# Mutating a minibinder against a putative quinol monooxygenase

The target is a putative quinol monooxygenase from Actinomycetes, or possibly one domain of it.

Target sequence: MAMPITAMLMLYIRPECREAFIEAVGEVLLQAREEPGCLFLHAQEVVDEPGTFVLLERWRDLEEYRDVVLQQEYFKSYLELSESMYAKPRVVTVLNPVA

Starting binder sequence: LRRLLEEAERTYEAFLAEPDPREKIGLFALFLVKARRVARRGPALQRVMDDVIGEFRERAGDPDDVEAQVEAGREIVRRFREVYAAQ

Co-folded model of the target and the binder:
């Protein structure tokens, strides 16, 4: 049985790495949106807080996301590249759709 | 390929020219993003990235070590050019 997951991610990027992160996240999201299980995937930056990003995402099946998508080389490569760009740890909030 | 390589090289040159240490950190991160775009174009190019990043990590305790970044970036660019010239 498929288990859809919806999440909001708060990403806190070092100010000096902002441009690099925008390039990296934009590239990985273009590839991730091509995955059959991606229902939506959007990245935004908080108004007046340069370096603070919000990702809104929904995947058709949590196990597929965890065990297939996150294991792709392009995704692992992005995670490895971006690890040093964070000012502090990301925050993941799992959401229930209500509307 | 040639355009991606030139873009990575321009970013490395900007990194070398930047006097502000904090700005240099950001430019090196941007260089690595652009270098990864080059590396995706072929297995030999990907191996360059893997090898040099491995050497850099082994040598540098601090990922923000500018001297190590200068050396790593130089090797990436040099080896990318070697692979490109062989094609």
């Amino acid at each position: 049985m498929a288990m859809p997951i919806t999440a909001m991610l708060m990403l806190y990027i070092r100010p000096e790495c902002r441009e690099a992160f925008i390039e990296a996240v934009g590239e990985v999201l273009l590839q991730a949106r091509e995955e059959p299980g991606c229902l939506f995937l959007h990245a935004q930056e908080v108004v007046d807080e340069p370096g603070t990003f919000v990702l809104l995402e929904r995947w058709r099946d949590l196990e597929e996301y965890r065990d297939v998508v996150l294991q792709q080389e392009y995704f692992k490569s992005y995670l490895e590249l971006s690890e040093s760009m964070y000012a502090k740890p990301r925050v993941v909030t799992v959401l229930n759709p209500v509307a | 390929l040639r355009r991606l390589l030139e873009e990575a090289e321009r970013t490395y040159e900007a990194f070398l020219a930047e006097p502000d240490p904090r700005e240099k950190i950001g430019l090196f991160a941007l260089f690595l993003v652009k270098a990864r775009r080059v590396a995706r174009r072929g297995p030999a190019l990907q191996r360059v990235m893997d090898d040099v990043i491995g050497e850099f990590r082994e040598r540098a305790g601090d990922p923000d070590d500018v001297e190590a970044q200068v050396e790593a970036g130089r090797e990436i660019v040099r080896r990318f050019r070697e692979v490109y010239a062989a094609q």

Every structure here, and every gain, loss or tie, is computed rather than measured.

## Variant 1

The binder gets tyrosine in place of Arg36 and lysine in place of Arg57. On helix 2, Arg36 hydrogen-bonds to target Ser77 and rests against Ser77 and Leu81; on helix 3, Arg57 forms a salt bridge with target Glu80.

The variant ranks better than the start and becomes the best design so far. Tyr36 keeps the packing without the hydrogen bonds, and Lys57 pairs with target Glu83. An aromatic ring may suit the nonpolar target Leu81, though either mutation could explain the gain.

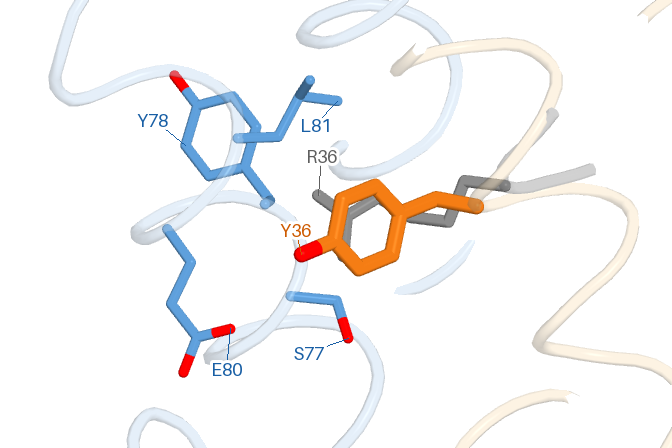
Tyrosine (orange) in place of binder Arg36 (gray), with target Ser77, Tyr78, Glu80 and Leu81 in blue. The close-ups each come from a single predicted structure, whose polar contacts are dashed; the text counts only contacts that most of the models share.

## Variant 2

Valine goes in place of Ala29 on binder helix 2, and phenylalanine in place of Pro63 in a loop. Ala29 only grazes target Cys17, Ala20, Leu81 and Met85, while Pro63 brushes target Ser84.

Predicted affinity is far lower, and both mutations are dropped. Val29 presses against target Ala20 and Met85, Phe63 makes no lasting contact, and the salt bridges to target Arg14 and Glu83 disappear. The branched valine may wedge the surfaces apart, or losing proline may loosen the loop.

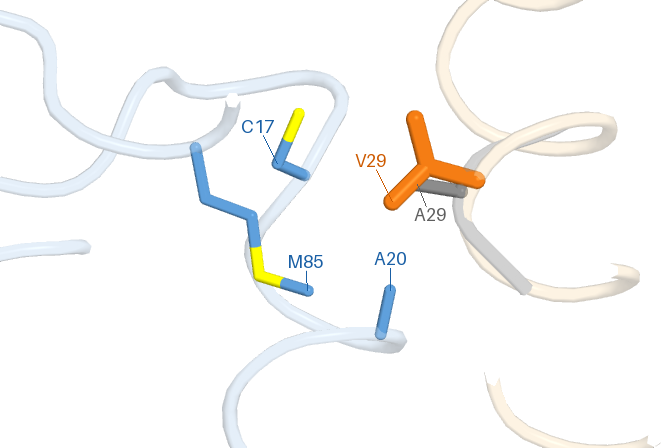
Valine in place of binder Ala29, with target Cys17, Ala20 and Met85.

## Variant 3

Binder helix 4 takes alanine in place of Arg78 and phenylalanine in place of Tyr84. Neither original residue has a steady contact with the target.

The pair is predicted to be harmless, ranking about level with the best design so far, and is not kept. The new side chains also stay off the interface, which probably explains the tie, although binder Lys57 now leans on target Glu80.

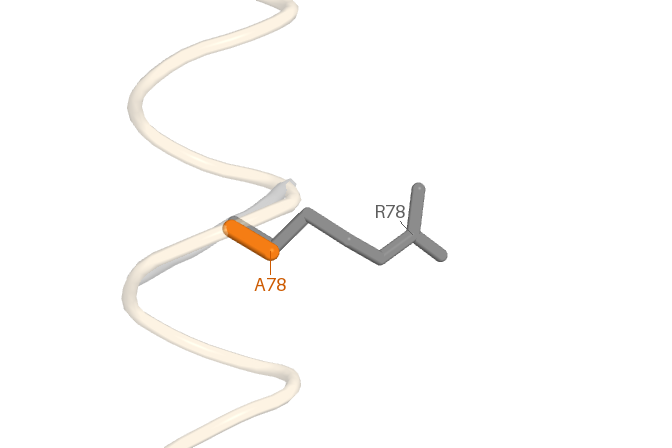
Alanine in place of binder Arg78, with no target residue near enough to draw.

## Variant 4

This variant has proline in place of Ala29 and arginine in place of Tyr36, both on binder helix 2. Ala29 lightly touches the target patch around Ala20 and Met85, and Tyr36 lies against target Ser77 and Leu81.

It scores far below the best design so far and is discarded. Pro29 touches the same patch just as lightly, while Arg36 keeps only target Leu81. Proline lacks the backbone NH that a helix needs and may distort helix 2, but its effect cannot be separated from the loss of the ring.

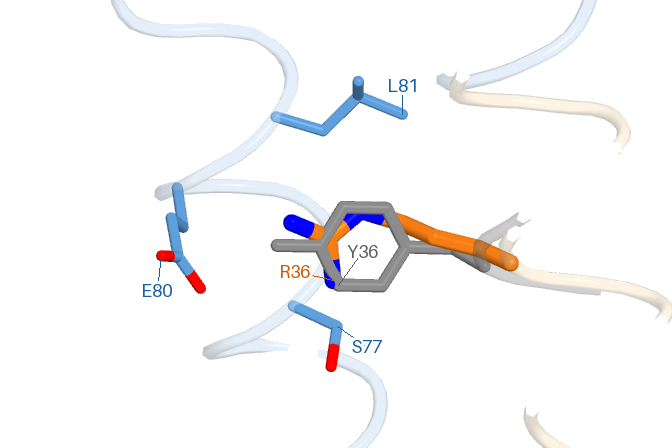
Arginine in place of binder Tyr36, with target Ser77, Glu80 and Leu81.

## Variant 5

The binder mutations are asparagine in place of Ala29 and isoleucine in place of Leu30. Ala29 skims target Met85 and its surroundings, and Leu30 sits against target Ala20 and Glu23.

The variant ranks worse and is set aside. Asn29 packs against target Met85, and Ile30 against target Glu19 and Ala20. Placing a polar amide in a largely nonpolar patch may be costly, and isoleucine is also less favorable in a helix than leucine.

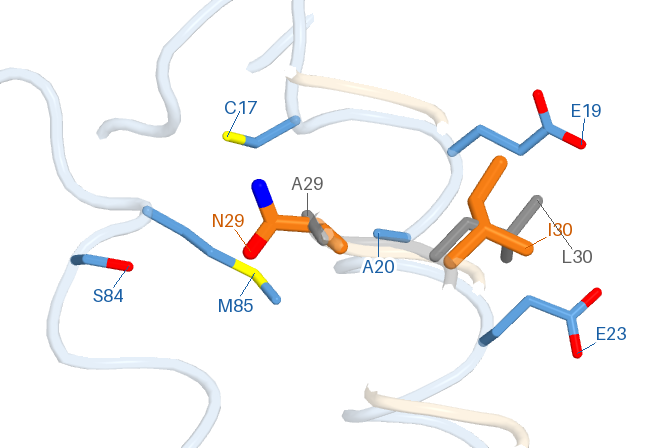
Asparagine in place of binder Ala29 and isoleucine in place of Leu30, with target Glu19, Ala20, Glu23 and Met85.

## Variant 6

Binder helix 2 receives glutamate in place of Leu32 and tyrosine in place of Arg37. Leu32 contacts target Leu81, and Arg37 forms salt bridges with target Glu23 and Glu27.

Together they are predicted to be harmful, so neither is kept. Glu32 hardly reaches target Leu81. Tyr37 hydrogen-bonds to target Glu23 and rests on Glu27, but carries no charge. The lost hydrophobic contact and charge pairing probably outweigh a new bridge from binder Lys34 to target Glu23.

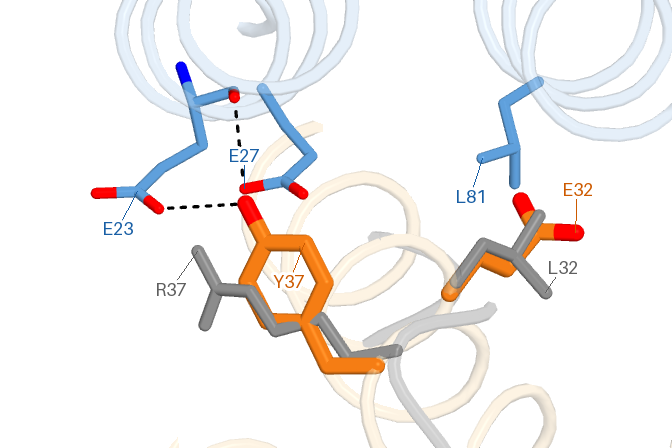
Tyrosine in place of binder Arg37 and glutamate in place of Leu32, with target Glu23, Glu27 and Leu81.

## Variant 7

Here the binder has isoleucine in place of Arg22 and glycine in place of Ala29. Arg22, early in helix 2, pairs with target Glu16; Ala29 makes glancing contact with target Cys17, Ala20, Leu81 and Met85.

This ranks far worse, leaving the best design so far unchanged. Ile22 touches target Glu16 without balancing its charge, and Gly29 only grazes target Ala20 and Leu81. The lost salt bridge and a helix made more flexible by glycine are both plausible causes.

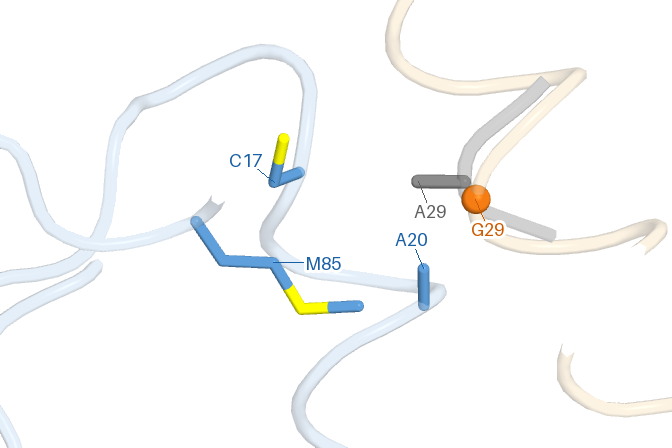
Glycine in place of binder Ala29, with target Cys17, Ala20 and Met85.

## Variant 8

Asparagine goes in place of both Gly26 and Leu30 on binder helix 2. Gly26 just reaches target Glu16 and Ala20, while Leu30 covers target Ala20 and Glu23.

The variant scores far below the best design so far and is dropped. It cannot be placed reliably on the target, so there are no new contacts to interpret. Crowding at position 26 or lost nonpolar packing at position 30 remains a guess.

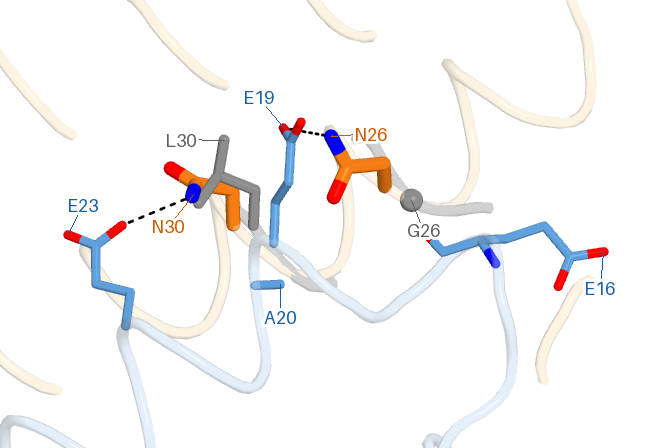
Asparagine in place of binder Gly26 and Leu30, with target Glu16, Glu19, Ala20 and Glu23.

## Variant 9

The binder takes alanine in place of Leu27 on helix 2 and proline in place of Gly61 in a loop. Neither original residue touches the target consistently.

Predicted affinity is higher, and both mutations are carried forward. The new residues remain off the interface, while binder Lys34 gains a salt bridge to target Glu23 and binder Arg37 loses its packing on target Glu27. Proline may stiffen the loop, but the contacts do not clearly explain the gain.

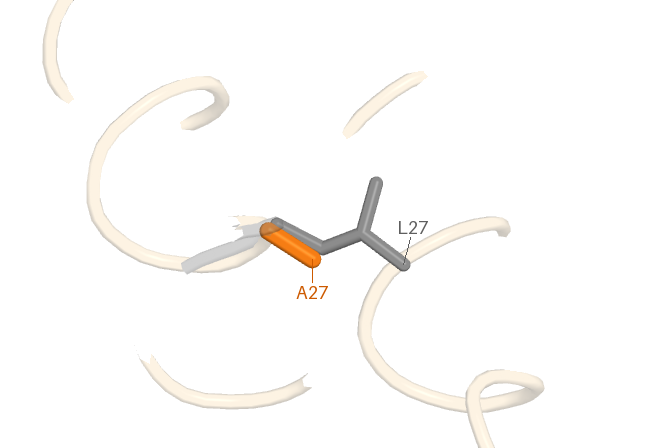
Alanine in place of binder Leu27, with no target residue in drawing range.

## Variant 10

The mutations are alanine in place of Arg40 on binder helix 2 and aspartate in place of Gln46 on helix 3. Arg40 bridges to target Glu27, and Gln46 hydrogen-bonds to and rests against target Glu73.

The pair ranks worse and is not retained. Ala40 has no steady target contact, and Asp46 puts a negative charge beside target Glu73. Both plausibly weaken the match to this acidic surface, one by removing attraction and the other by adding repulsion.

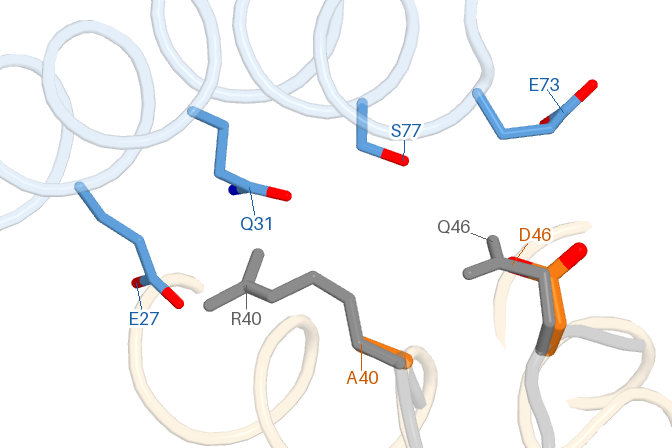
Aspartate in place of binder Gln46 and alanine in place of Arg40, with target Glu27, Gln31, Glu73 and Ser77.

## Variant 11

This variant puts valine in place of Ile25 on binder helix 2 and serine in place of Asp50 on helix 3. Ile25 lies against target Glu16, and Asp50 sits near the similarly charged target Glu73.

Predicted affinity is about the same, and the best design so far stands. Val25 keeps the contact, Ser50 makes no steady one, and binder Tyr36 gains a hydrogen bond to target Glu80. The repulsion from Asp50 may be mild, or the smaller valine may offset its removal.

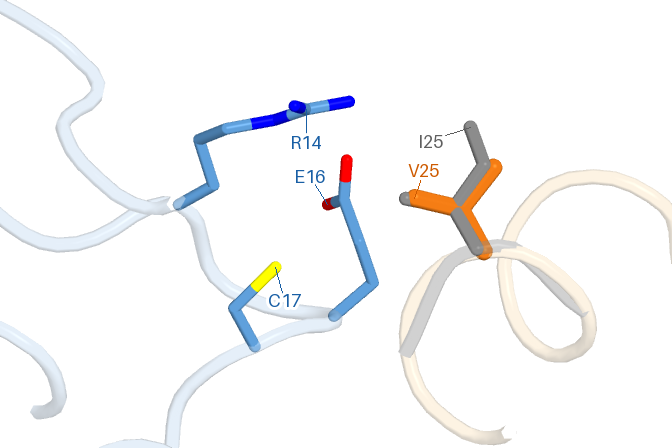
Valine in place of binder Ile25, with target Arg14, Glu16 and Cys17.

## Variant 12

Binder helix 2 gets aspartate in place of Lys34 and asparagine in place of Arg37. Both original residues form salt bridges with target Glu23, and Arg37 also pairs with target Glu27.

The combination is predicted to be very harmful and is discarded. No dependable bound arrangement emerges. A likely reason is that positive charge facing the target glutamates gives way to net negative charge.

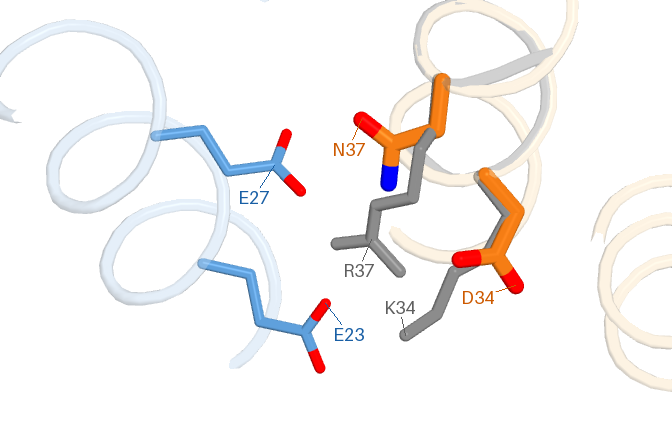
Asparagine in place of binder Arg37 and aspartate in place of Lys34, overlaid on the earlier design's pose, with target Glu23 and Glu27.

## Variant 13

The binder carries tyrosine in place of Leu30 and methionine in place of Tyr36. In the best design so far, Leu30 contacts target Ala20, and Tyr36 contacts target Ser77 and Leu81.

It ranks far worse, and neither mutation stays. Tyr30 reaches target Ala20 and Glu23, and Met36 keeps the old partners, but binder Val33 loses target Leu81 and binder Gln46 loses its hydrogen bond to target Glu73. A bulky ring at 30 may shift the binder, or flexible methionine may replace the ring at 36 poorly.

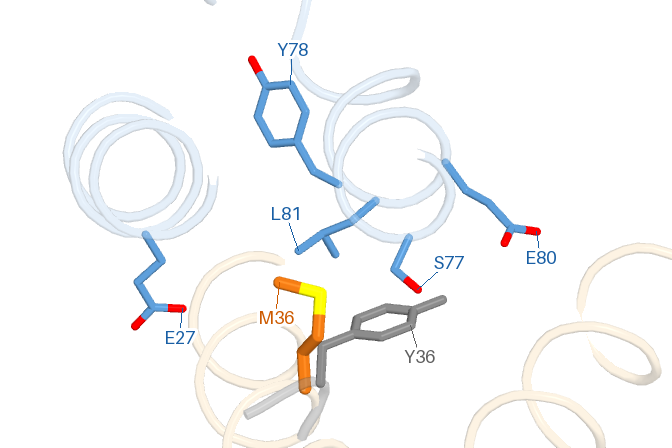
Methionine in place of binder Tyr36, with target Glu27, Ser77, Tyr78, Glu80 and Leu81.

## Variant 14

Alanine goes in place of Thr11 on binder helix 1, and methionine in place of Leu30 on helix 2. Thr11 has no lasting target contact, while Leu30 rests on target Ala20.

The variant scores above the best design so far and replaces it. Met30 spreads across target Glu19, Ala20 and Glu23, and Ala11 stays off the interface. Binder Arg37 regains its packing on target Glu27, although binder Lys34 loses its salt bridge. Methionine's unbranched chain may follow the target helix more closely, but Ala11 could also help by stabilizing the binder.

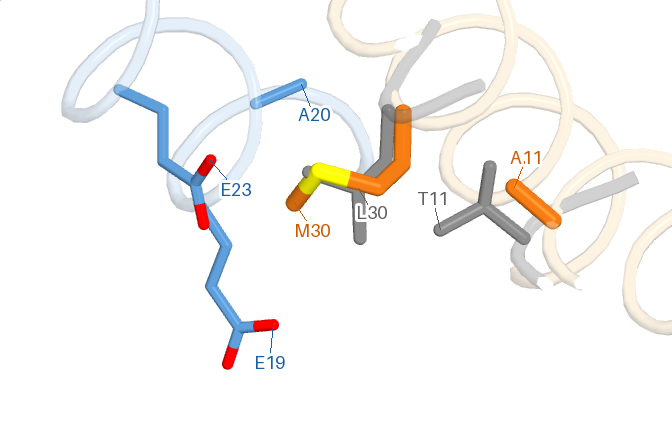
Methionine in place of binder Leu30 and alanine in place of Thr11, with target Glu19, Ala20 and Glu23.

## Variant 15

The binder receives histidine in place of Arg22 and tyrosine in place of Arg37. At this stage Arg22 only brushes target Glu16, whereas Arg37 bridges to target Glu23 and Glu27.

Predicted affinity is much lower, so the pair is dropped. His22 hydrogen-bonds to target Glu16, and Tyr37 hydrogen-bonds to target Glu23 while lying against Glu23 and Glu27. As in variant 6, neutral hydrogen bonds seem a poor substitute for the charge of Arg37, though neither variant isolates that mutation.

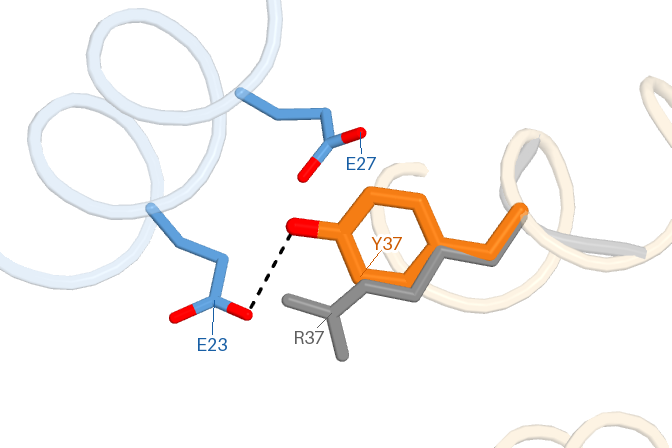
Tyrosine in place of binder Arg37, with target Glu23 and Glu27.

## Variant 16

Isoleucine goes in place of both Met30 and Val33 on binder helix 2. Met30 spans target Glu19, Ala20 and Glu23, and Val33 touches target Ala20 and Leu81.

The result ranks far worse and is not carried forward. Ile30 keeps only target Ala20, while Ile33 adds target Glu23 and Ala24. The added contacts may reflect crowding, or may simply fail to repay the loss of methionine's reach.

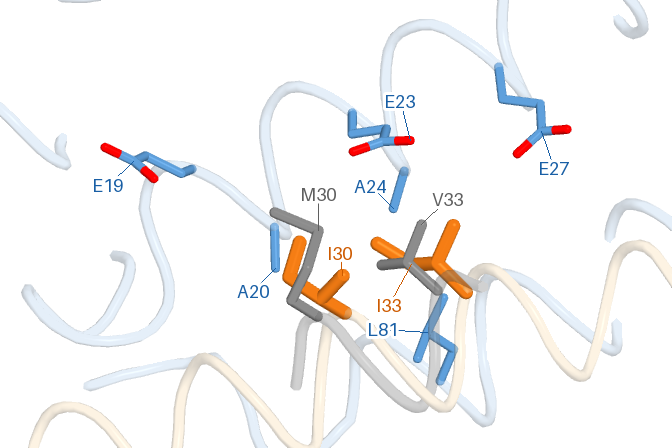
Isoleucine in place of binder Met30 and Val33, with target Glu19, Ala20, Glu23, Ala24 and Leu81.

## Variant 17

This variant has glutamate in place of Pro21 on binder helix 2 and alanine in place of Gly54 on helix 3. Neither original residue holds a steady contact with the target.

The pair is predicted to be helpful, making this the best design so far. Neither new residue engages the target, so the contacts offer no explanation. Alanine favors a helix more than glycine does and may steady helix 3, but Glu21 could contribute too.

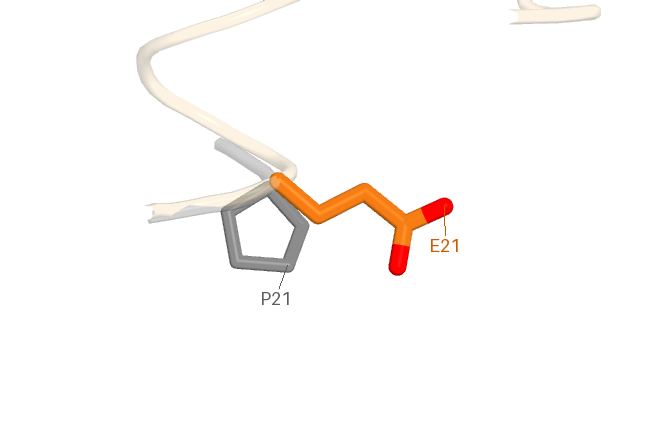
Glutamate in place of binder Pro21, with no target residue close enough to show.

## Variant 18

The binder mutations are glutamate in place of Ile25 and arginine in place of Gln46. Ile25 now only grazes target Arg14 and Glu16, and Gln46 hydrogen-bonds to target Glu73.

The variant scores far below the best design so far and is set aside. Glu25 pairs with target Arg14 but also approaches the negative target Glu16. Arg46 bridges to target Glu73 and Glu80 and hydrogen-bonds to Ser77, while binder Lys57 loses its bridges to target Glu80 and Glu83. The new charge pairs apparently do not make up for the repulsion and the lost ones.

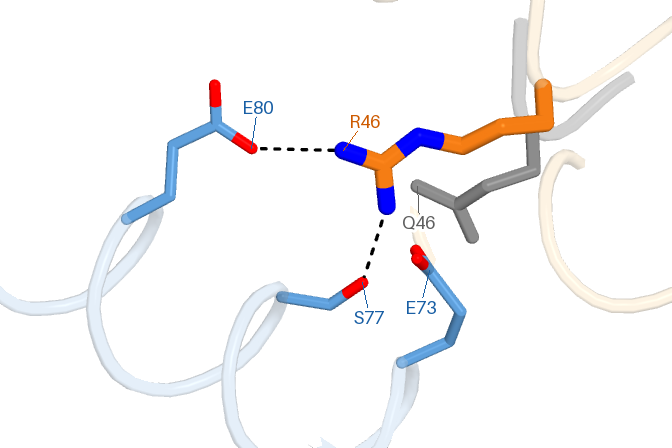
Arginine in place of binder Gln46, with target Glu73, Ser77 and Glu80.

## The final design

The best design overall is variant 17, which ranks far better than the start and has a confidently predicted interface. It combines Tyr36 and Lys57, Ala27 and Pro61, Ala11 and Met30, and Glu21 and Ala54.

Final binder sequence: LRRLLEEAERAYEAFLAEPDEREKIGAFAMFLVKAYRVARRGPALQRVMDDVIAEFKERAPDPDDVEAQVEAGREIVRRFREVYAAQ

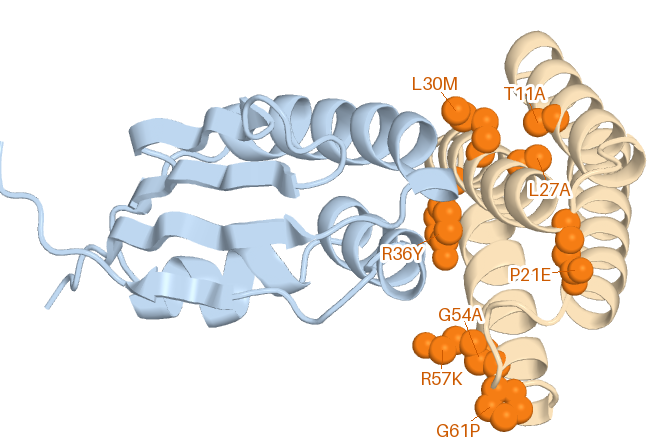
The final complex, with the target pale blue, the binder pale orange and side chains that differ from the start as orange spheres.

## What this target wants from a binder

The predictions favor a nonpolar center flanked by positive charges that meet the target's glutamates. In the center, binder Leu32, Val33 and aromatic Tyr36 gather on target Leu81, while flexible Met30 lies over target Glu19, Ala20 and Glu23. Small, helix-friendly alanine appears to suit binder position 29, since every variant replacing it ranks worse.

Around this center, binder Arg22 pairs with target Glu16, Arg37 with target Glu23 and Glu27, Arg40 with target Glu27, and Lys57 with target Glu80 and Glu83. Neutral Gln46 hydrogen-bonds to target Glu73, and acidic Asp64 meets target Arg14. Away from the interface, the favored variants add alanines to helices and a proline to a loop, perhaps steadying the fold.

The predictions disfavor variants that strip positive charge from the contact face of helix 2, put polar residues in the nonpolar center, add bulk at binder positions 26, 29 or 33, or introduce acids beside target glutamates. Extra contacts alone do not assure higher predicted affinity. Because the mutations come in pairs, each preference at a single position remains an inference.